The starting design is a nanobody aimed at a bacterial toxin of the BrnT family.

Target: MAESVFFDEYAVQFYDEEHSSEEDRFIMLGMSNLSRMLIVCHCERAEGQLIRIISARKATKKESRFYPYGAL

Starting nanobody: QVQLQESGGGLVQAGGSLRLSCAASGRTSSIHAMGWYRQAPGKERELVATILSPGITKYADSVRGRFTIARDNAKNTVYLQMNSLNPEDTAVYYCNAGSLSIDYDDAIDYWGQGTQVTVSS

A model of the two together, with the target as the first chain:
């Protein structure tokens, strides 16, 4: 289910500088295929050609405000 | 790591306009959204307007059509243009900057000191 967030065209991705030492890590906020807003931590390998999900959890209401659609 | 400084509040008659400014300094590269909240006496702080990194704006229903949020990226400054003000808009207005972080179970918020807006009839 977390993988489906990568198909959300409105998902937003931020570079996680604090956790990007030996590999680049990113935080993604996006909608899953079960209509759940998720925070997904992932890294990229092979210069961005491979993606590995490190963790996923449900986004909070405060975190959901960063998603481009939806009411306040 | 992020400091916010508001300006532009004051006293204005109903129907008037004000423009609030908020300058961000410090570690601004970690800011993922900026916006304005307000709090009237005895009420909970409410989100008024927000602007996301790609320039998408969102507004509370009570201010839609009257308030406009904009960002000047060169100055790391966000503005709130408030038109057609009424007494119900009287509140302390707070600038907010928000960040997502994996280290916390929620978003990280940074707040300005607040600026008073008073609308008289």
């Amino acid at each position: 289910m977390a993988e489906s967030v990568f198909f959300d065209e409105y998902a937003v991705q931020f570079y996680d500088e604090e956790h990007s030492s030996e590999e680049d890590r990113f935080i993604m906020l996006g909608m899953s295929n079960l209509s759940r807003m998720l925070i997904v931590c992932h890294c990229e390998r092979a210069e961005g050609q491979l993606i590995r999900i490190i963790s996923a959890r449900k986004a909070t209401k405060k975190e959901s405000r960063f998603y481009p659609y939806g009411a306040l | 790591q992020v400091q916010l400084q508001e300006s532009g509040g004051g006293l204005v008659q109903a129907g008037g306009s004000l423009r609030l400014s908020c300058a961000a300094s410090g570690r601004t590269s970690s800011i993922h959204a900026m916006g304005w909240y307000r709090q009237a006496p005895g009420k909970e702080r409410e989100l008024v307007a927000t602007i996301l990194s790609p320039g998408i704006t969102k507004y509370a229903d009570s201010v839609r059509g009257r308030f406009t949020i904009a960002r000047d990226n060169a100055k790391n400054t966000v503005y709130l243009q408030m038109n057609s003000l009424n007494p119900e808009d009287t509140a302390v207005y707070y600038c907010n900057a928000g960040s997502l972080s994996i280290d916390y179970d929620d978003a990280i918020d940074y707040w300005g000191q607040g600026t008073q807006v008073t609308v008289s009839s």

Numbering runs sequentially along each chain. The binder's H32, A33, L52 and L100 gather around the target's F66, on a short helix, and H32 and L100 also reach its strand residue F14. CDR3 aspartates D106 and D109 pair with the helix's K62, D109 also with R65, while K58 in CDR2 holds the target's Y67 backbone.

All structures and binding effects here are computed, not measured. Each mutant is built on and compared with the template, the best design so far.

## G98L and D109N

If G98L and D109N were made, would binding suffer? Yes, it is predicted to suffer badly. In the template's CDR3, G98 grazes the target's R65 and F66, and D109 forms salt bridges with K62 and R65. The mutant cannot be placed reliably. Added bulk or lost charge could be responsible.

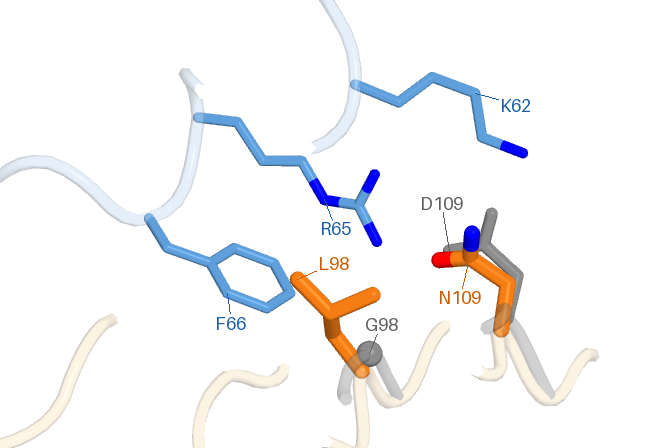
G98L and D109N laid onto the template's pose near the target's K62, R65 and F66, with old side chains gray, new ones orange and target residues blue. Dashes in these pictures mark polar contacts in a single prediction; the text counts only contacts that most of the models share.

## I102F

What's the likely effect of I102F? Likely no real change in predicted binding. In CDR3, isoleucine lies against the target's H19 and C41, whereas phenylalanine meets C41 and S55, apparently an even trade. I102 stays.

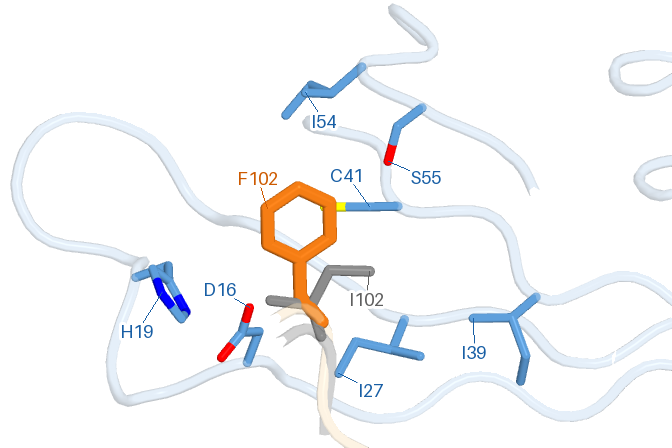
I102F with the target's H19, C41 and S55.

## D109N

Can the D109N mutant out-bind the template? No, it is predicted to fall short. Asparagine keeps aspartate's size but cannot form salt bridges with the target's K62 and R65. No dependable pose emerges, but the charge appears to matter.

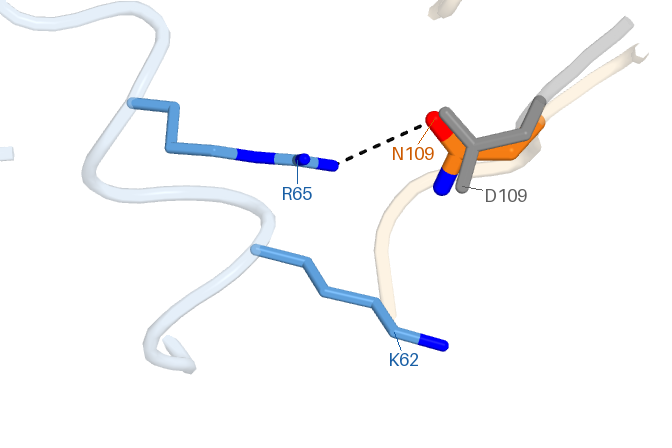
D109N beside the target's K62 and R65.

## S101N

If S101N went into the binder, would the complex be more or less stable? More stable, in the model. This CDR3 serine only brushes the target's I27 and R57, while the longer asparagine hydrogen-bonds to loop residue E18.

The binder's S29, H32 and Y37 also gain hydrogen bonds, to the target's E17, Y15 backbone and R65 respectively. Contacts with its P68, I39 and R57 are lost, so the benefit may reflect a broader resettling. This mutant becomes the template.

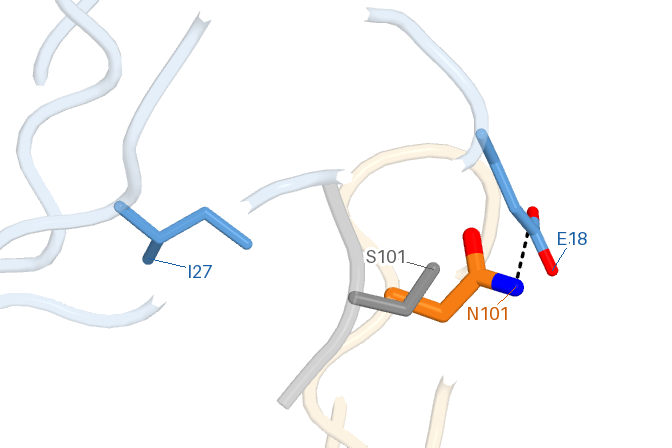
S101N with the target's E18 and I27.

## D103P

What does D103P do to binding? It weakens predicted binding. In CDR3, D103 hydrogen-bonds to the target's H19, despite the like charge of E18 nearby. Proline only skims H19 and R57. Losing the bond, or stiffening the loop, probably outweighs any relief from repulsion.

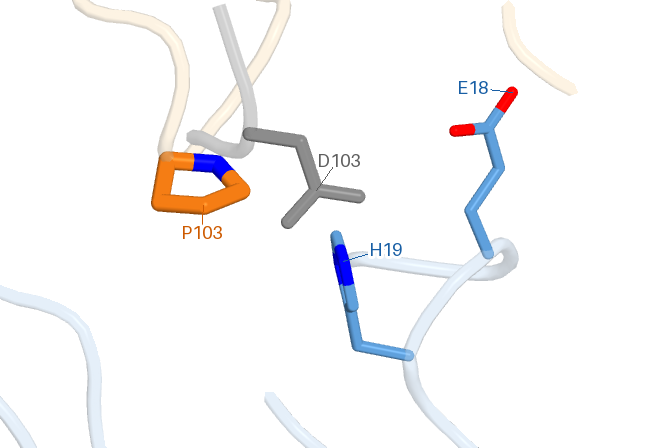
D103P near the target's E18 and H19.

## H32R and Y59E

Would H32R with Y59E hurt binding? No, it is expected to hold steady. In CDR1, arginine reproduces histidine's contacts with the target's F14, F66 and Y15 backbone. In CDR2, Y59 scarcely reaches the target's L72, and glutamate finds no lasting partner. Neighboring contacts reshuffle without net benefit, and neither substitution is kept.

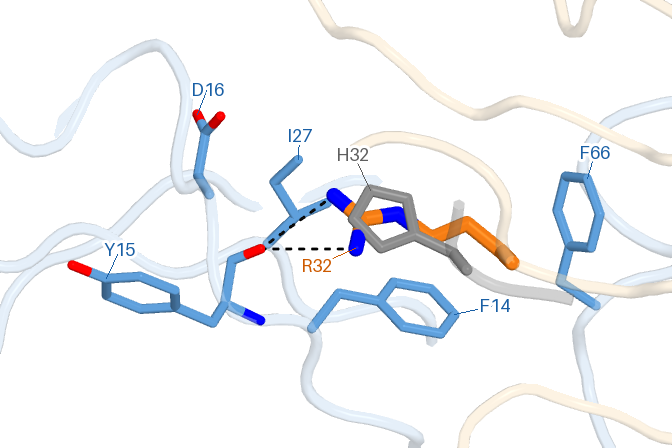
H32R among the target's F14, Y15 and F66.

## S30T and Y59I

What should S30T and Y59I bring? Likely a gain in binding, by the prediction. Threonine, one methyl larger than serine, turns a glancing CDR1 contact with the target's E18 into a close one. Isoleucine gives up tyrosine's faint touch on the target's L72. The threonine offers the more visible explanation, but neither is tested alone. Both enter the template.

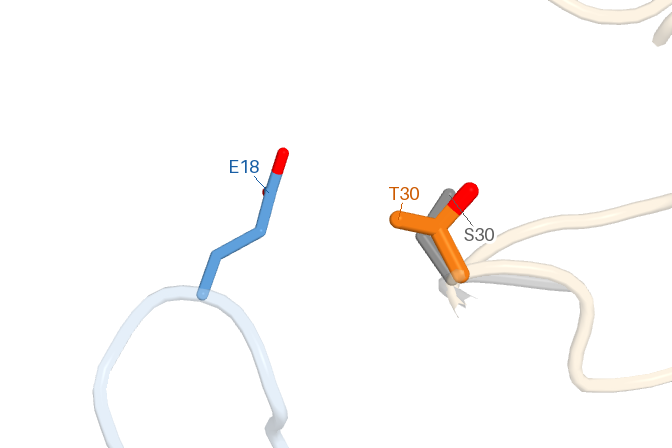
S30T beside the target's E18.

## I102M and D109W

Can I102M with D109W out-bind the template? No, it is predicted to fall far short. Methionine keeps isoleucine's present contact with the target's I27 and adds C41. Tryptophan covers the target's K62, R65 and F66 and bonds to the K62 backbone, but forfeits the R65 salt bridge. Two CDR1 hydrogen bonds also vanish. Lost charge would fit the D109N result, though either substitution could contribute.

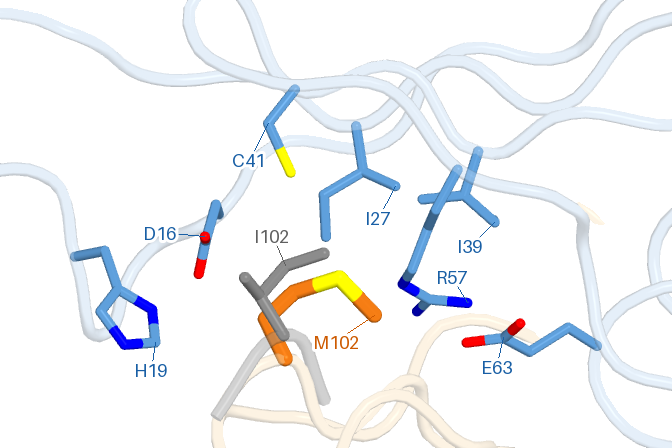
I102M with the target's I27, I39 and C41.

## S29W and N101D

With S29W and N101D, would the complex be more or less stable? About equally stable, as modelled. Serine hydrogen-bonds to the target's E17, whereas tryptophan leans on E17 and bonds to E18. N101 by now only grazes the target's E18, and aspartate makes no persistent contact, suggesting that the earlier bond there is dispensable. The template stands.

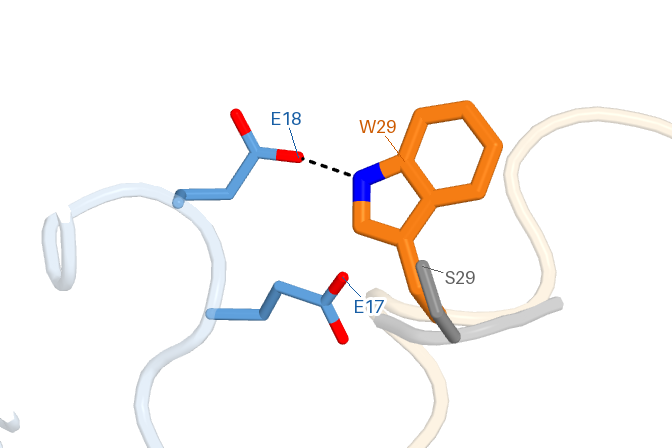
S29W near the target's E17 and E18.

## A33V and D106H

What do A33V and D106H do to binding? They sharply weaken it in the prediction. The template's A33 rests on the target's F66, while D106 hydrogen-bonds to T60 and lies against K62, close to the acidic E63. The mutant has no trustworthy pose. Valine may crowd the ring, or histidine may disrupt the bond.

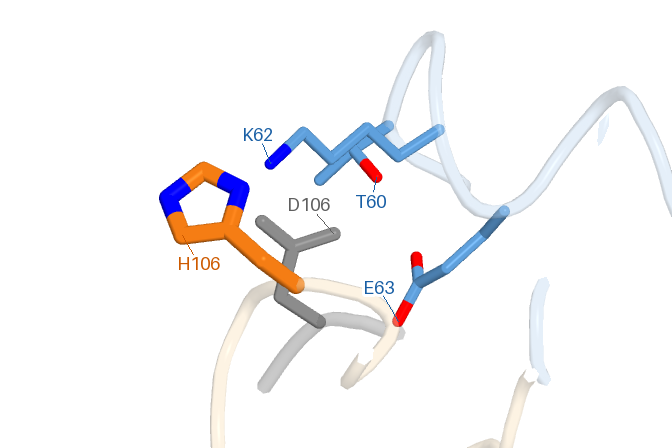
D106H with the target's T60, K62 and E63.

## H32Y and G98A

If H32Y and G98A were made, would binding suffer? Yes, the computed loss is large. Tyrosine preserves histidine's contacts with the target's F14, Y15 and F66, and alanine presses on F66 where glycine hardly reached. The binder's S29, L52 and P54 lose their contacts with the target's E17, V12 and F14 respectively. Even a methyl at 98 may shift the fit, though tyrosine cannot be cleared.

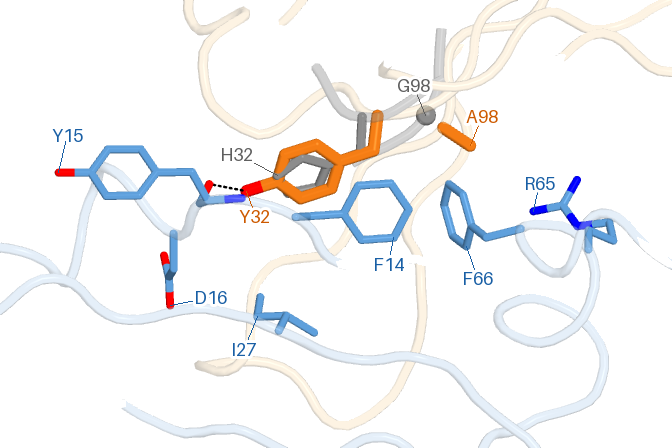
H32Y and G98A around the target's F14, Y15 and F66.

## G98R

What's the likely effect of G98R? Likely a large loss in predicted binding. Glycine sits just off the target's F66, and arginine brings bulk and positive charge toward a helix bearing K62 and R65. The resulting pose is uncertain. All three replacements of G98 occur in much poorer mutants, suggesting a need for glycine's size or flexibility, though only this one is isolated.

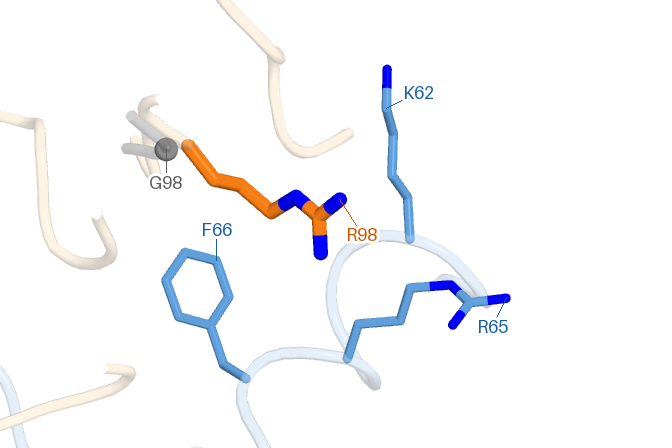
G98R near the target's K62, R65 and F66.

## S53A

Can the S53A mutant out-bind the template? No, the model has it falling short. This CDR2 serine lightly touches the target's F14, and alanine just as lightly touches V12. The binder's L52 loses its hold on V12, so the hydroxyl may help shape the loop.

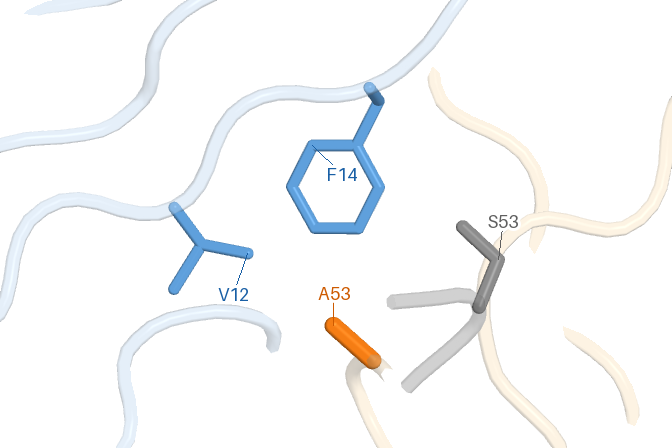
S53A beside the target's V12 and F14.

## L52S

Would L52S make the complex more or less stable? Much less stable, the calculation says. Leucine spans the target's V12, F14 and F66, while small, polar serine barely reaches F14. Salt bridges from the binder's R27 and D105 to the target's E18 and R57 also disappear. Leucine seems to anchor this hydrophobic patch.

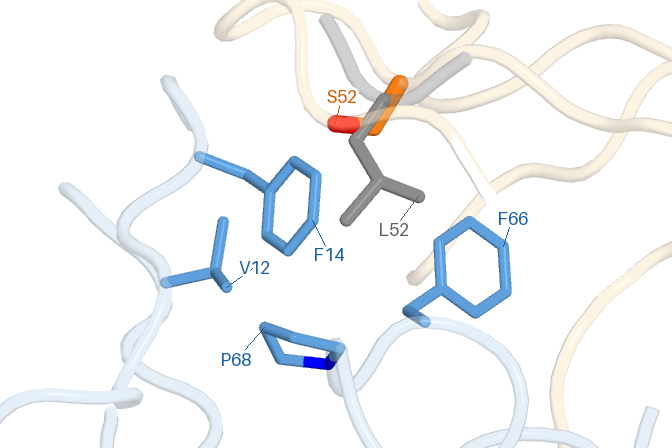
L52S with the target's V12, F14 and F66.

## I102F on the current template

What does I102F do to binding now? It greatly weakens predicted binding. Isoleucine touches the target's I27, whereas phenylalanine lies across I39 to C41 and S55 to R57. Despite new contacts elsewhere, the binder's D105 loses its salt bridge to R57, and L52 leaves the target's V12. The same substitution was neutral earlier, so its cost may come from displacing contacts the starting design lacked.

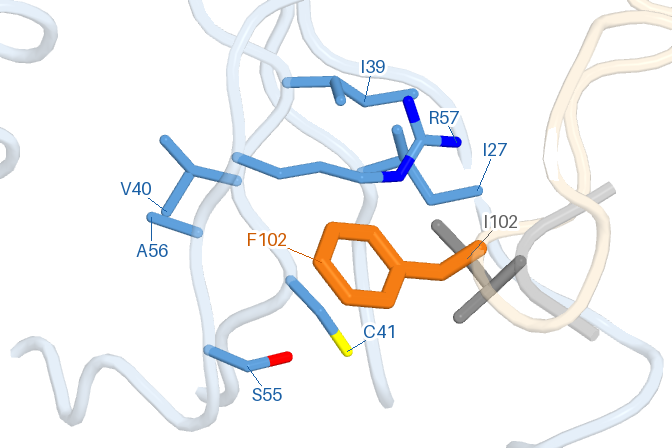
I102F among the target's I27, I39, C41, S55 and R57.

## S29T

If S29T were made, would binding suffer? No, it is predicted to hold steady. Serine's hydrogen bond to the target's E17 gives way to simple contact from threonine. As with tryptophan, this CDR1 position appears tolerant. S29 stays.

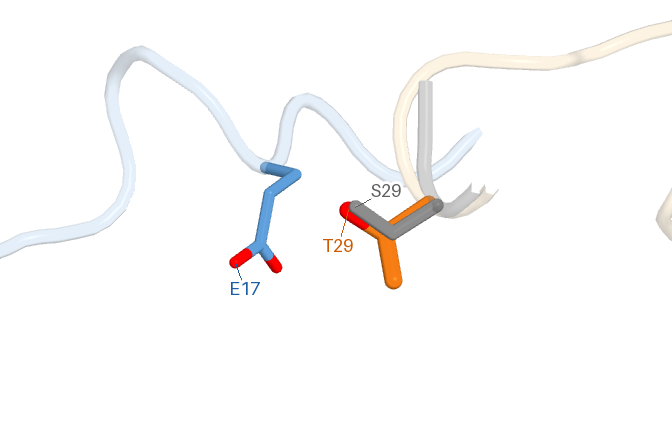
S29T beside the target's E17.

## L100V

What's the likely effect of L100V? Likely a steep drop in modelled binding. This CDR3 leucine reaches the target's F14, I27, E63 and F66, but the shorter valine keeps only I27 and F66. The binder's H32, P54 and I56 also lose contacts along the target's strand. Hydrophobicity without leucine's reach seems insufficient.

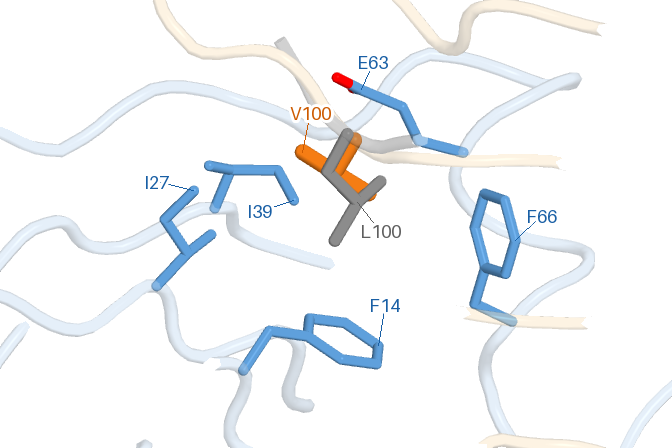
L100V among the target's F14, I27, E63 and F66.

## What this target wants

The best design carries S30T, Y59I and S101N. It is predicted to bind far better than the start, with moderate confidence in its interface.

Final nanobody: QVQLQESGGGLVQAGGSLRLSCAASGRTSTIHAMGWYRQAPGKERELVATILSPGITKIADSVRGRFTIARDNAKNTVYLQMNSLNPEDTAVYYCNAGSLNIDYDDAIDYWGQGTQVTVSS

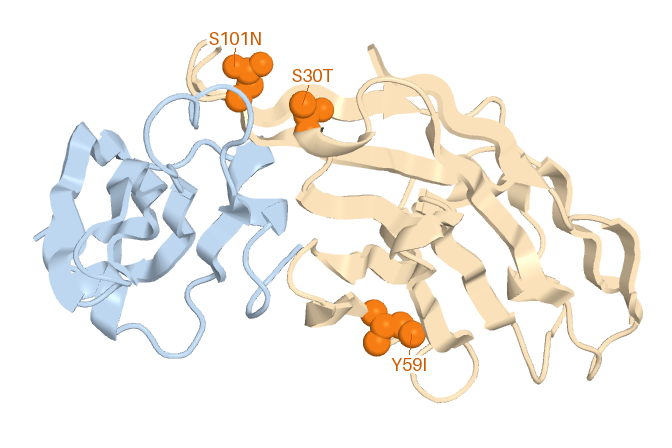
The final complex, with the target pale blue, the binder pale orange and side chains that differ from the start as orange spheres.

The predictions favor leucines at binder positions 52 and 100, covering the target's hydrophobic V12, F14, I27 and F66. Beside them, glycine is preferred at 98 and serine at 53, while 32 accepts histidine or, in one paired mutant, arginine.

Around this core they favor aspartate at 109 facing the target's R65, and at 103 bonding to H19. Untested individually, the binder's D105, D106, R27 and K58 engage the target's R57, T60, E18 and Y67 backbone respectively. Near the target's acidic E17 and E18, asparagine at 101 and threonine at 30 belong to the improved designs, while 29 is permissive.

The models argue against shortening either leucine, enlarging 98, neutralizing 109, or placing proline at 103 or, in the final setting, phenylalanine at 102. Extra contact from a bulkier side chain is not worth pursuing when it displaces the contacts around it.